# Tuning a nanobody against a bacterial thioredoxin, swap by swap

The target is a thioredoxin from Gammaproteobacteria, possibly one domain of a larger protein. The site centres on a stretch of beta strand, flanked by helices and loops that mix hydrophobic and charged side chains.

Target sequence: MRIKHLLSIGLLLLLSVQTHGETAIPADLLSEIRSAAKTSEGDIIYIDFWASWCKPCRKSFPWMNAMHKKYQTRGFKVLAVNVDKERALADKFLKNTPTEFPIFYDPEGRLAKAFKLQGMPSSFMIDDKGQILSAHKGFFESRTPSYEKEIQSLLTQYLPTRQSSTKKRASR

The binder is a 116-residue nanobody (VHH), starting from: EVQLVESGGGLVQAGGSLRLSCAASGSISDFFNIGWYRQAPGKQRVVVASIIMGIFIFYSNSVKGRFTISRDNAKNTVYLQMNSLKPEDTAVYYCWLRDDGGEDYWGQGTQVTVSS

Computed backbone of the complex, before any changes:
């Protein structure tokens, strides 16, 4: 009993991210994000947090549709994370909000907690290892050229990672 | 507007170390993101390291394990400790801040040259 209890405690400590690479989303949540966004290795993932009660959140959706369309073949994926507890509220919001990218429903706030969400709208870019590369608080239409330049810079910086990943898959 | 002044650049042999400093004219504790970019000759400016939301730390793959970003809010100063420097690290290094509105502020840059 005593030894098994100590081993269980020790195993839990070994499985927990102590100091985290402090920069990485937990692996289980990353796996859910990558599945929902249908990412390949080396992709940059744009994460947008929104709620049905967040009127300014709607303003980013046309721009995110445009970015999704423009860059999706160049290793850029968009995932919009909904934080409503009730799915019907999210559905009502989306009814009149054209959306060309996947929606992830986070009613228990698991992703919101992992990203340390401070307010809405908020956006993050992450790599395929869950490292947070950038973040914005709010959405400002006057800043969309700057937002896009950041996307372009990160896509360029991550191009070697995507090419290396493609080579590994092809060689199998 | 916040002004940023980098210092600590220079010429160093490969394997050496430098510490860059960025003095801000105002409080850095309120900025959403803080970081360092670099621009090598003939290339675009790219992120090297950043502190995002005061919580998350990013390092580009090319510098991970060798560079450390830090800050001193009381001195309104951002640091980049650069160890095990390589010729490929030769660039102009820029201090960068982003406010809550998404506005970016840049320093004038400091040259780092790593000789083989």
């Amino acid at each position: 009993m005593r030894i098994k209890h100590l081993l269980s405690i020790g195993l839990l400590l070994l499985l927990s991210v102590q100091t985290h690479g402090e920069t990485a989303i937990p692996a289980d949540l990353l796996s859910e994000i990558r599945s929902a966004a249908k990412t390949s290795e080396g992709d940059i993932i744009y994460i947008d947090f929104w709620a049905s009660w967040c009127k300014p959140c709607r303003k980013s959706f046309p721009w995110m549709n445009a970015m999704h369309k423009k860059y999706q073949t160049r290793g850029f994926k968009v995932l919009a994370v909904n934080v409503d507890k009730e799915r019907a509220l999210a559905d009502k919001f989306l009814k009149n909000t054209p959306t060309e990218f996947p929606i992830f429903y986070d009613p228990e706030g698991r992703l919101a907690k992992a990203f340390k969400l401070q307010g809405m709208p908020s956006s993050f870019m992450i790599d395929d290892k869950g490292q947070i590369l950038s973040a914005h608080k709010g959405f400002f239409e006057s800043r969309t050229p700057s937002y896009e330049k950041e996307i372009q810079s990160l896509l360029t910086q991550y191009l070697p990672t995507r090419q290396s990943s493609t080579k590994k898959r092809a060689s199998r | 507007e916040v002004q940023l002044v980098e210092s600590g650049g220079g010429l160093v042999q490969a394997g050496g170390s430098l510490r860059l400093s960025c003095a801000a004219s105002g409080s850095i504790s309120d900025f959403f993101n803080i970081g360092w970019y670099r621009q090598a000759p003939g290339k675009q400016r790219v992120v090297v390291a950043s502190i995002i939301m005061g919580i998350f730390i990013f390092y580009s793959n090319s510098v991970k394990g060798r560079f450390t970003i830090s800050r001193d809010n009381a001195k309104n100063t951002v640091y980049l400790q650069m160890n095990s420097l390589k010729p490929e690290d030769t660039a102009v290094y820029y201090c960068w801040l982003r406010d809550d509105g998404g506005e970016d502020y840049w320093g004038q840059g400091t040259q780092v040259t790593v000789s083989s």

All structures and binding changes below are computed predictions, and none has been confirmed by measurement.

In the starting model, the binder's CDR2 lays I52, M53, F56 and F58 against the target around residues 115–118 and 131–135. CDR1 meets target A135 to K137, while R98, D100 and E103 in CDR3 pair with target E150, K137 and R143, respectively.

## Step 1: I55V, I57T and F58H

With these three CDR2 swaps, the complex is predicted to be tighter than with the starting design.

V55 rests on target K116, as isoleucine does. T57 keeps the backbone hydrogen bonding to target T23, now including a backbone-to-backbone bond, and adds packing against target H20 and G21. Where F58 only packs against target Q131 and L133, H58 keeps the L133 contact, leans on Y158 and hydrogen bonds to both Q131 and Y158. A polar ring plausibly suits this partly polar patch, though no single swap can take the credit. All three carry forward.

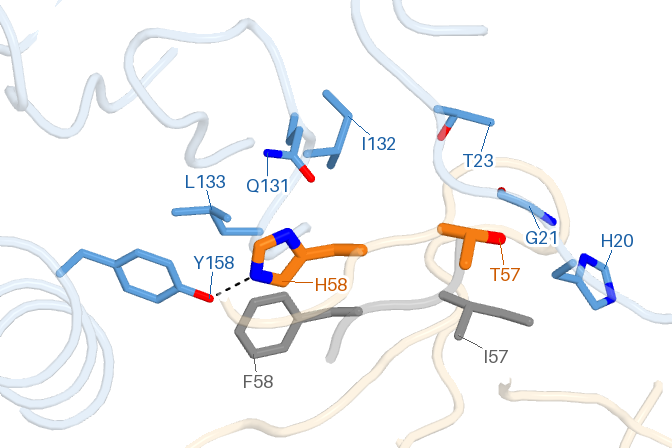
F58H and I57T near target T23, Q131, L133 and Y158, with old side chains in gray, new ones in orange and target residues in blue. Each close-up shows one of several predicted models, with close polar atoms joined by dashes; only those that persist from model to model count as bonds in the text.

## Step 2: G101L

The G101L variant shows essentially unchanged predicted binding.

In CDR3, G101 hydrogen bonds to target R143 through its backbone. Leucine only grazes target F140 and R143, so the added hydrophobic bulk seems to find little to bury itself against. Glycine stays.

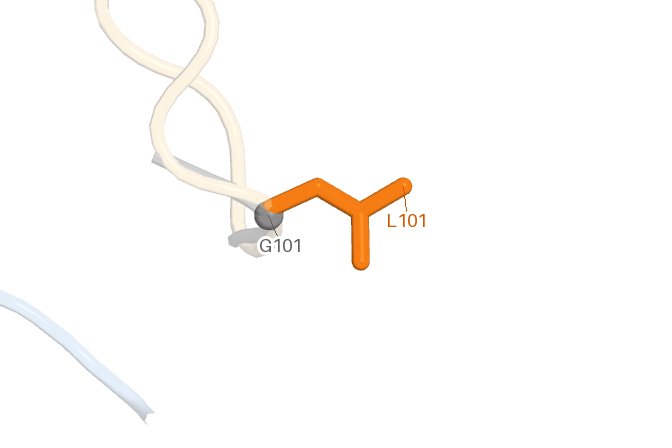
G101L, with no target residue near enough to be drawn.

## Step 3: F56M

Benchmarked against the best design so far, F56M ranks far lower for predicted binding.

The binder's F56 ring sits against target F115, K116 and I132. With methionine, the model cannot place the binder reliably, so there are no new contacts to inspect. A flexible chain may be a poor substitute for a broad, rigid ring here, even though both are hydrophobic. F56 stays.

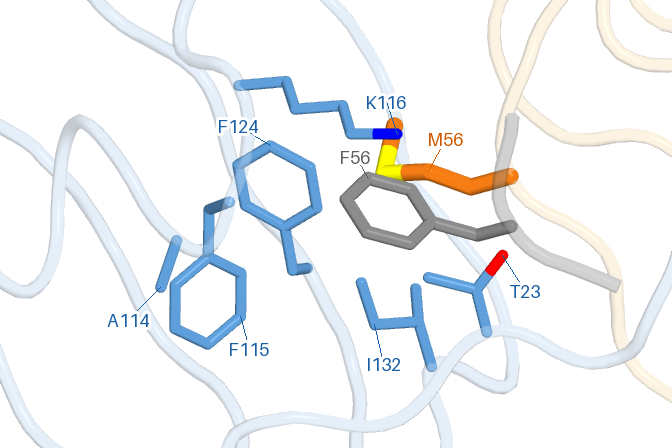
F56M beside target F115, K116, F124 and I132.

## Step 4: F32V

If the binder acquires F32V, the complex is expected to be about as stable as before.

F32 in CDR1 covers target A135, H136 and K137, while valine reaches only K137. Meanwhile, binder M53 picks up target K137, binder R98 settles against target H136, and binder H58 loses its bond to target Q131. Neighbouring side chains may be making up for the missing ring. The swap is not kept.

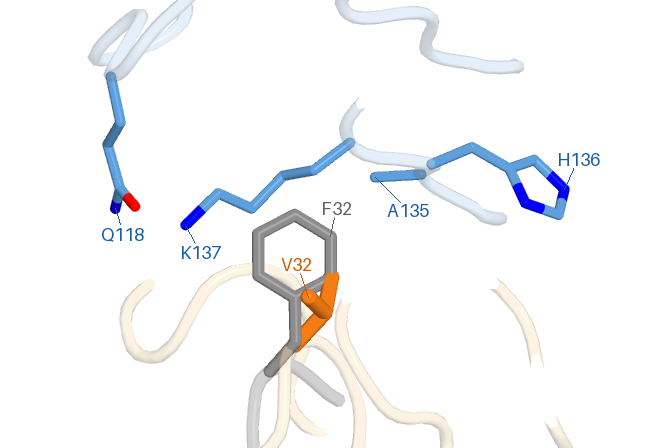
F32V next to target A135, H136 and K137.

## Step 5: F56Y and Y59L

This variant is predicted to perform far worse against the target than the best design so far.

Y56 retains the phenylalanine's contacts, adds target T23 and hydrogen bonds to the backbone of target F115. Further along CDR2, Y59 bonds to the backbone of target H20 and lies against target E22, whereas L59 merely brushes target Q131. The salt bridge from binder D100 to target K137 also goes.

Those losses could explain the drop, as could the cost of burying a hydroxyl at 56. An added hydrogen bond is no guarantee of a better design. Both swaps are dropped.

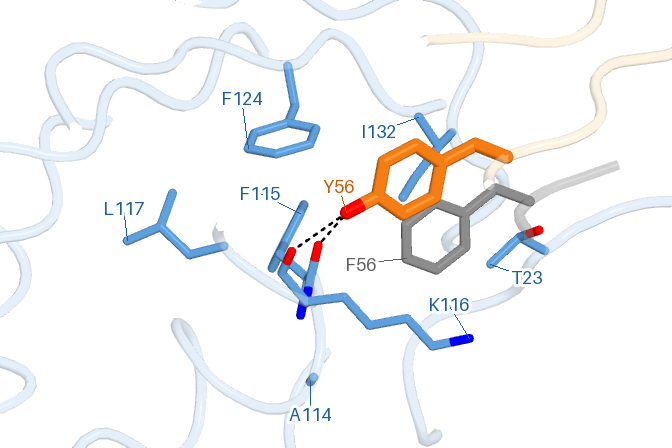
F56Y among target T23, F115, K116 and I132.

## Step 6: F32W and S50D

Relative to the best design so far, the computed binding outcome for this pair is a large loss.

Beforehand, binder F32 lies across target A135 to K137, and S50 in CDR2 just reaches target L133. The variant has no dependable bound arrangement. Tryptophan may be too bulky, or aspartate may put an unpaired charge beside a hydrophobic residue. Neither is kept.

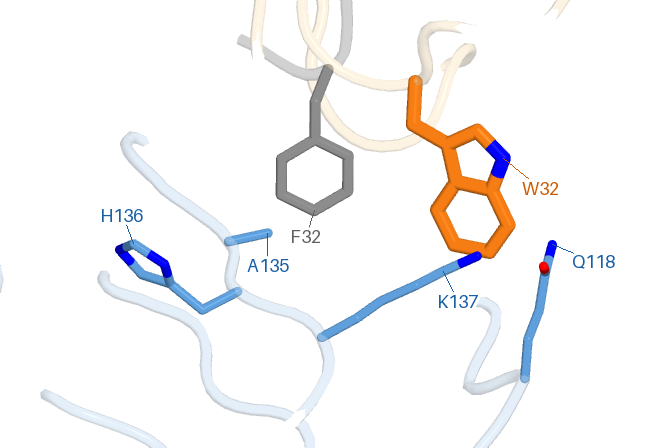
F32W near target Q118, A135, H136 and K137.

## Step 7: I52L

The complex bearing I52L is predicted to be tighter than with the best design so far.

Both isomers touch target I132, S134 and A135, so this CDR2 residue's own contacts do not explain the gain. Elsewhere, framework K64 gains a hydrogen bond to target Q131, and binder R98 both bonds to and packs against target H136, while binder F32 loses its packing. Moving the side chain's branch point may let the binder seat itself a little differently. L52 carries forward.

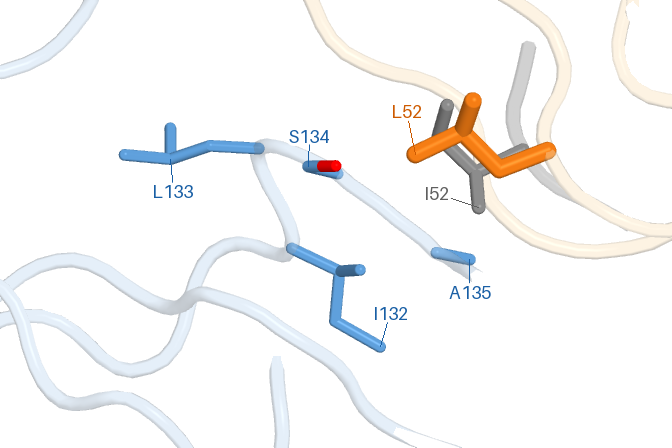
I52L against target I132, L133, S134 and A135.

## Step 8: L52I, H58I and E103D

This triple variant shows sharply reduced binding in the prediction.

It reverses the previous swap, removes the binder histidine that bonds to target Y158, and shortens the CDR3 acid paired with target R143. No trustworthy complex emerges. Since earlier designs dock with I52, the reversal alone is unlikely to account for that, but the other two swaps cannot be separated here. All three are discarded.

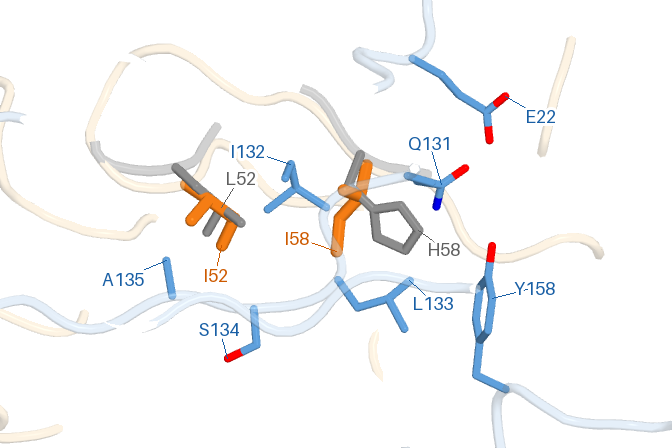
H58I and L52I with target Q131 to A135 and Y158.

## Step 9: H58R

Compared with the best design so far, H58R ranks far lower for computed binding.

Binder H58 contacts target L133 and Y158 and hydrogen bonds to the latter. Arginine lies along target Q131 and L133 and leaves Y158 unengaged. The framework also loses its hydrogen bonds from V47 to target Q157 and from K64 to target Q131, and binder L52 comes off target A135. This single swap suggests that polarity is not enough at 58, and that histidine's compact shape matters too. H58 stays.

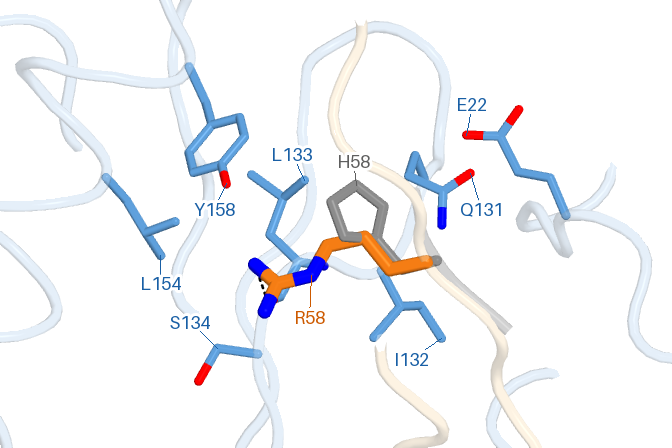
H58R near target Q131, L133 and Y158.

## Step 10: T57L

With T57L in the binder, the modelled complex is about as stable as before.

Threonine and leucine make the same backbone hydrogen bonds to target T23. That main-chain grip probably explains why such different side chains are tolerated. Binder L52 also trades target A135 for L133. T57 stays.

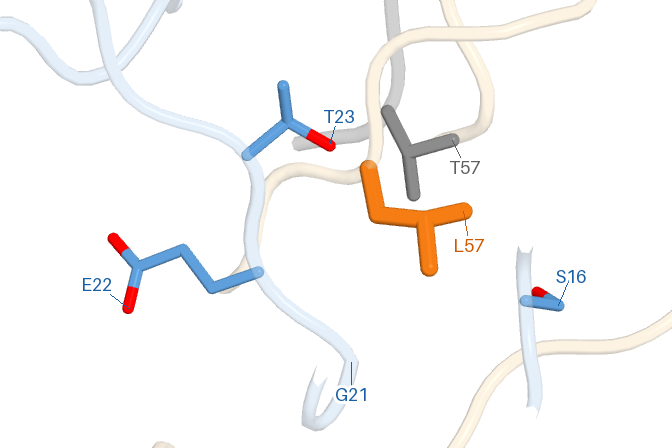
T57L alongside target G21, E22 and T23.

## Step 11: R98E and E103D

Against the target, this CDR3 variant is expected to perform worse than the best design so far.

E98 still hydrogen bonds to target H136, but loses arginine's packing there and its salt bridge to target E150. D103 keeps the bridge to target R143. Binder H58 lets go of target Y158, while binder F32 regains its packing. Reversing a charge that faces an acid is the likelier culprit, although neither swap is tested alone. Both are dropped.

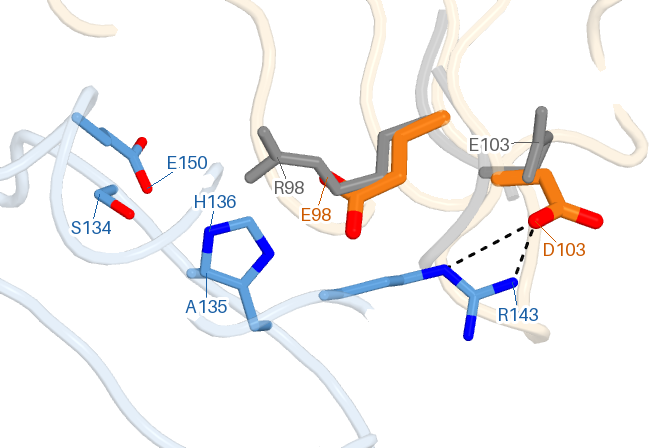
R98E and E103D with target H136, R143 and E150.

## Step 12: R98Y and E103W

Taking the best design so far as the reference, the predicted binding outcome is a heavy loss.

Binder Y98 preserves the hydrogen bond and packing with target H136, and W103 rests against target R143. However, the salt bridges to target E150 and R143 vanish, along with binder K64's bond to target Q131. Aromatic contact apparently cannot replace charge pairing on these helices. R98 and E103 stay.

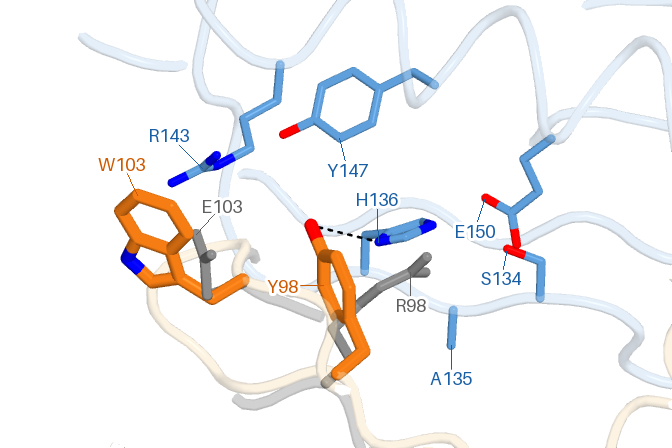
R98Y and E103W near target H136, R143, Y147 and E150.

## Step 13: L52G, F56S and G102S

The complex carrying these swaps is predicted to be far looser than with the best design so far.

Binder L52 and F56 both press on target I132 and its surroundings, and G102 in CDR3 makes a backbone hydrogen bond to target R143. The variant's placement is too uncertain to read. Stripping two hydrophobic side chains from CDR2 is a plausible cause, though serine could also restrict the CDR3 backbone. None is kept.

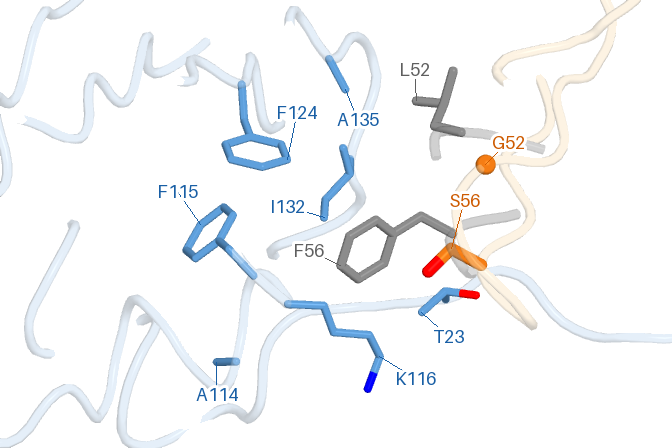
F56S and L52G, with the variant laid onto the earlier design's pose, near target F115, K116, I132 and A135.

## Step 14: L52A

The L52A variant shows reduced binding in the model.

Leucine spans target I132, S134 and A135, while alanine scarcely reaches A135. Together with step 7, this suggests that binder position 52 needs both enough bulk to meet the strand and a suitable shape. L52 stays.

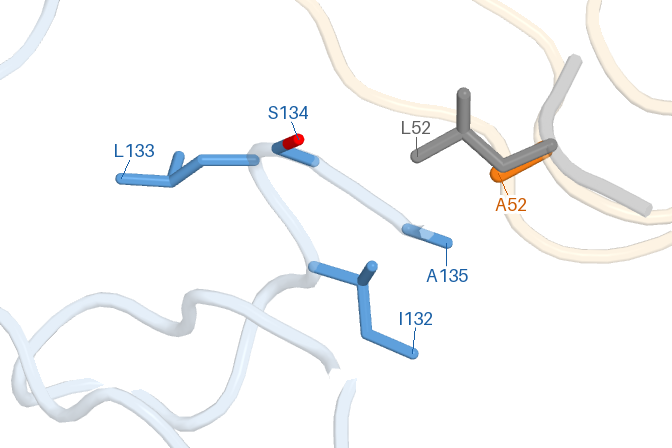
L52A facing target I132, L133, S134 and A135.

## Step 15: L52I, F56N and D100S

Set against the best design so far, this variant ranks far lower for predicted binding.

It restores the less favored isomer at 52, replaces the ring on target F115 and I132 with a small polar amide, and removes the acid paired with target K137. The model settles on no convincing complex. Any of the three could contribute, and the result fits the earlier sensitivity of binder F56. All are dropped.

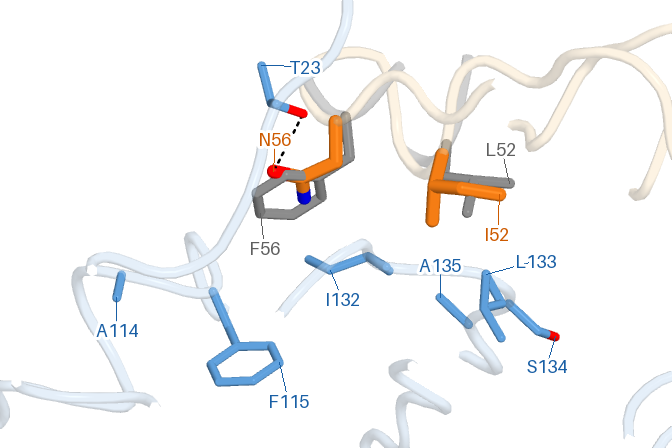
F56N and L52I near target F115 and I132 to A135.

## Step 16: N33L and R98P

Should the binder acquire N33L and R98P, the complex is expected to be much less stable.

N33 in CDR1 hydrogen bonds to the backbone of target A135, and R98 engages target H136 and E150. Neither new side chain can make those polar interactions, and proline may also distort the base of CDR3. With no reliable bound structure, these remain inferences. Neither swap is kept.

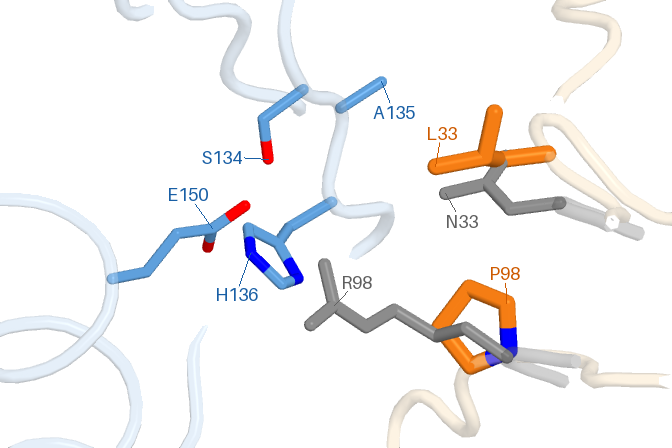
R98P and N33L with target A135, H136 and E150.

## Step 17: N33S and I34M

This CDR1 variant is predicted to perform better against the target than the best design so far.

S33 gives up asparagine's hydrogen bond to target A135, and position 34 has no lasting target contact before or after. Next door, binder F32 returns to target A135, H136 and K137, while binder L52 loses A135. The benefit may be indirect, through the shape of CDR1, but the contacts do not establish that or say which swap matters. Both carry forward.

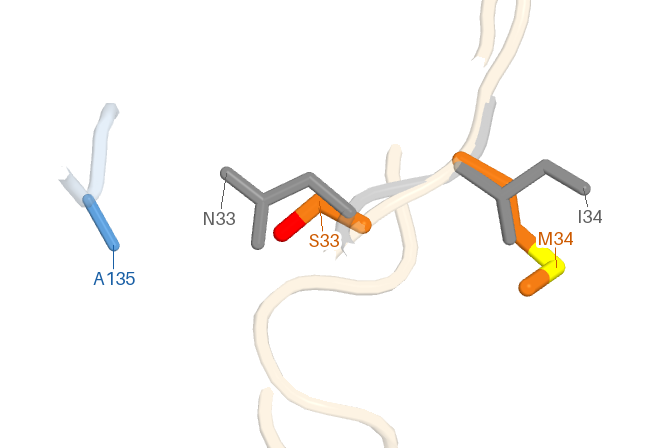
N33S and I34M near target A135.

## The resulting design

The best design overall comes from step 17 and carries N33S, I34M, I52L, I55V, I57T and F58H. Its predicted binding is far better than the starting design's, and its interface is modelled with confidence.

Final sequence: EVQLVESGGGLVQAGGSLRLSCAASGSISDFFSMGWYRQAPGKQRVVVASILMGVFTHYSNSVKGRFTISRDNAKNTVYLQMNSLKPEDTAVYYCWLRDDGGEDYWGQGTQVTVSS

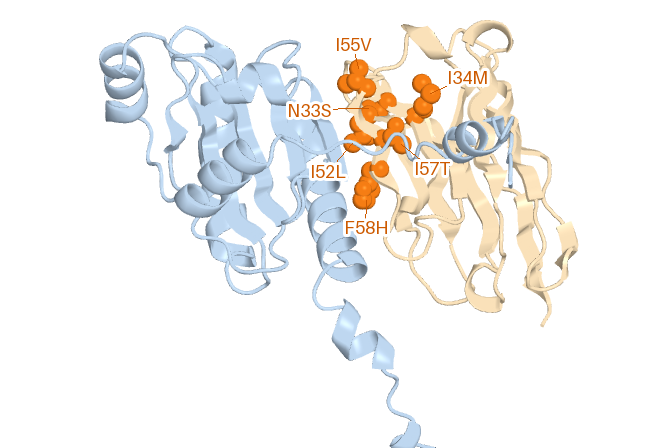
The whole final complex, with the target in pale blue, the binder in pale orange and side chains that differ from the start as orange spheres.

## What this target wants from a binder

The predictions favor a hydrophobic CDR2 centre, with leucine at 52 on target I132 to S134 and phenylalanine at 56 against target F115, K116 and I132. Binder M53 packs alongside them, though it is never varied.

Around that centre, they favor specific polar partners: histidine at 58 for target Y158, and R98, D100 and E103 for target E150, K137 and R143. Binder Y59, which meets target H20 and E22, also looks worth keeping. The evidence for Y59 and the charged trio comes only from combined swaps.

There is more freedom at binder position 57, which holds on mainly through its backbone, at 32, which accepts valine, and at 101, which accepts leucine. S33 and M34 are favored as a pair despite making no steady contact themselves.

The predictions argue against shrinking 52, replacing the ring at 56, putting arginine at 58, or trading the CDR3 salt bridges for aromatic bulk or like charges.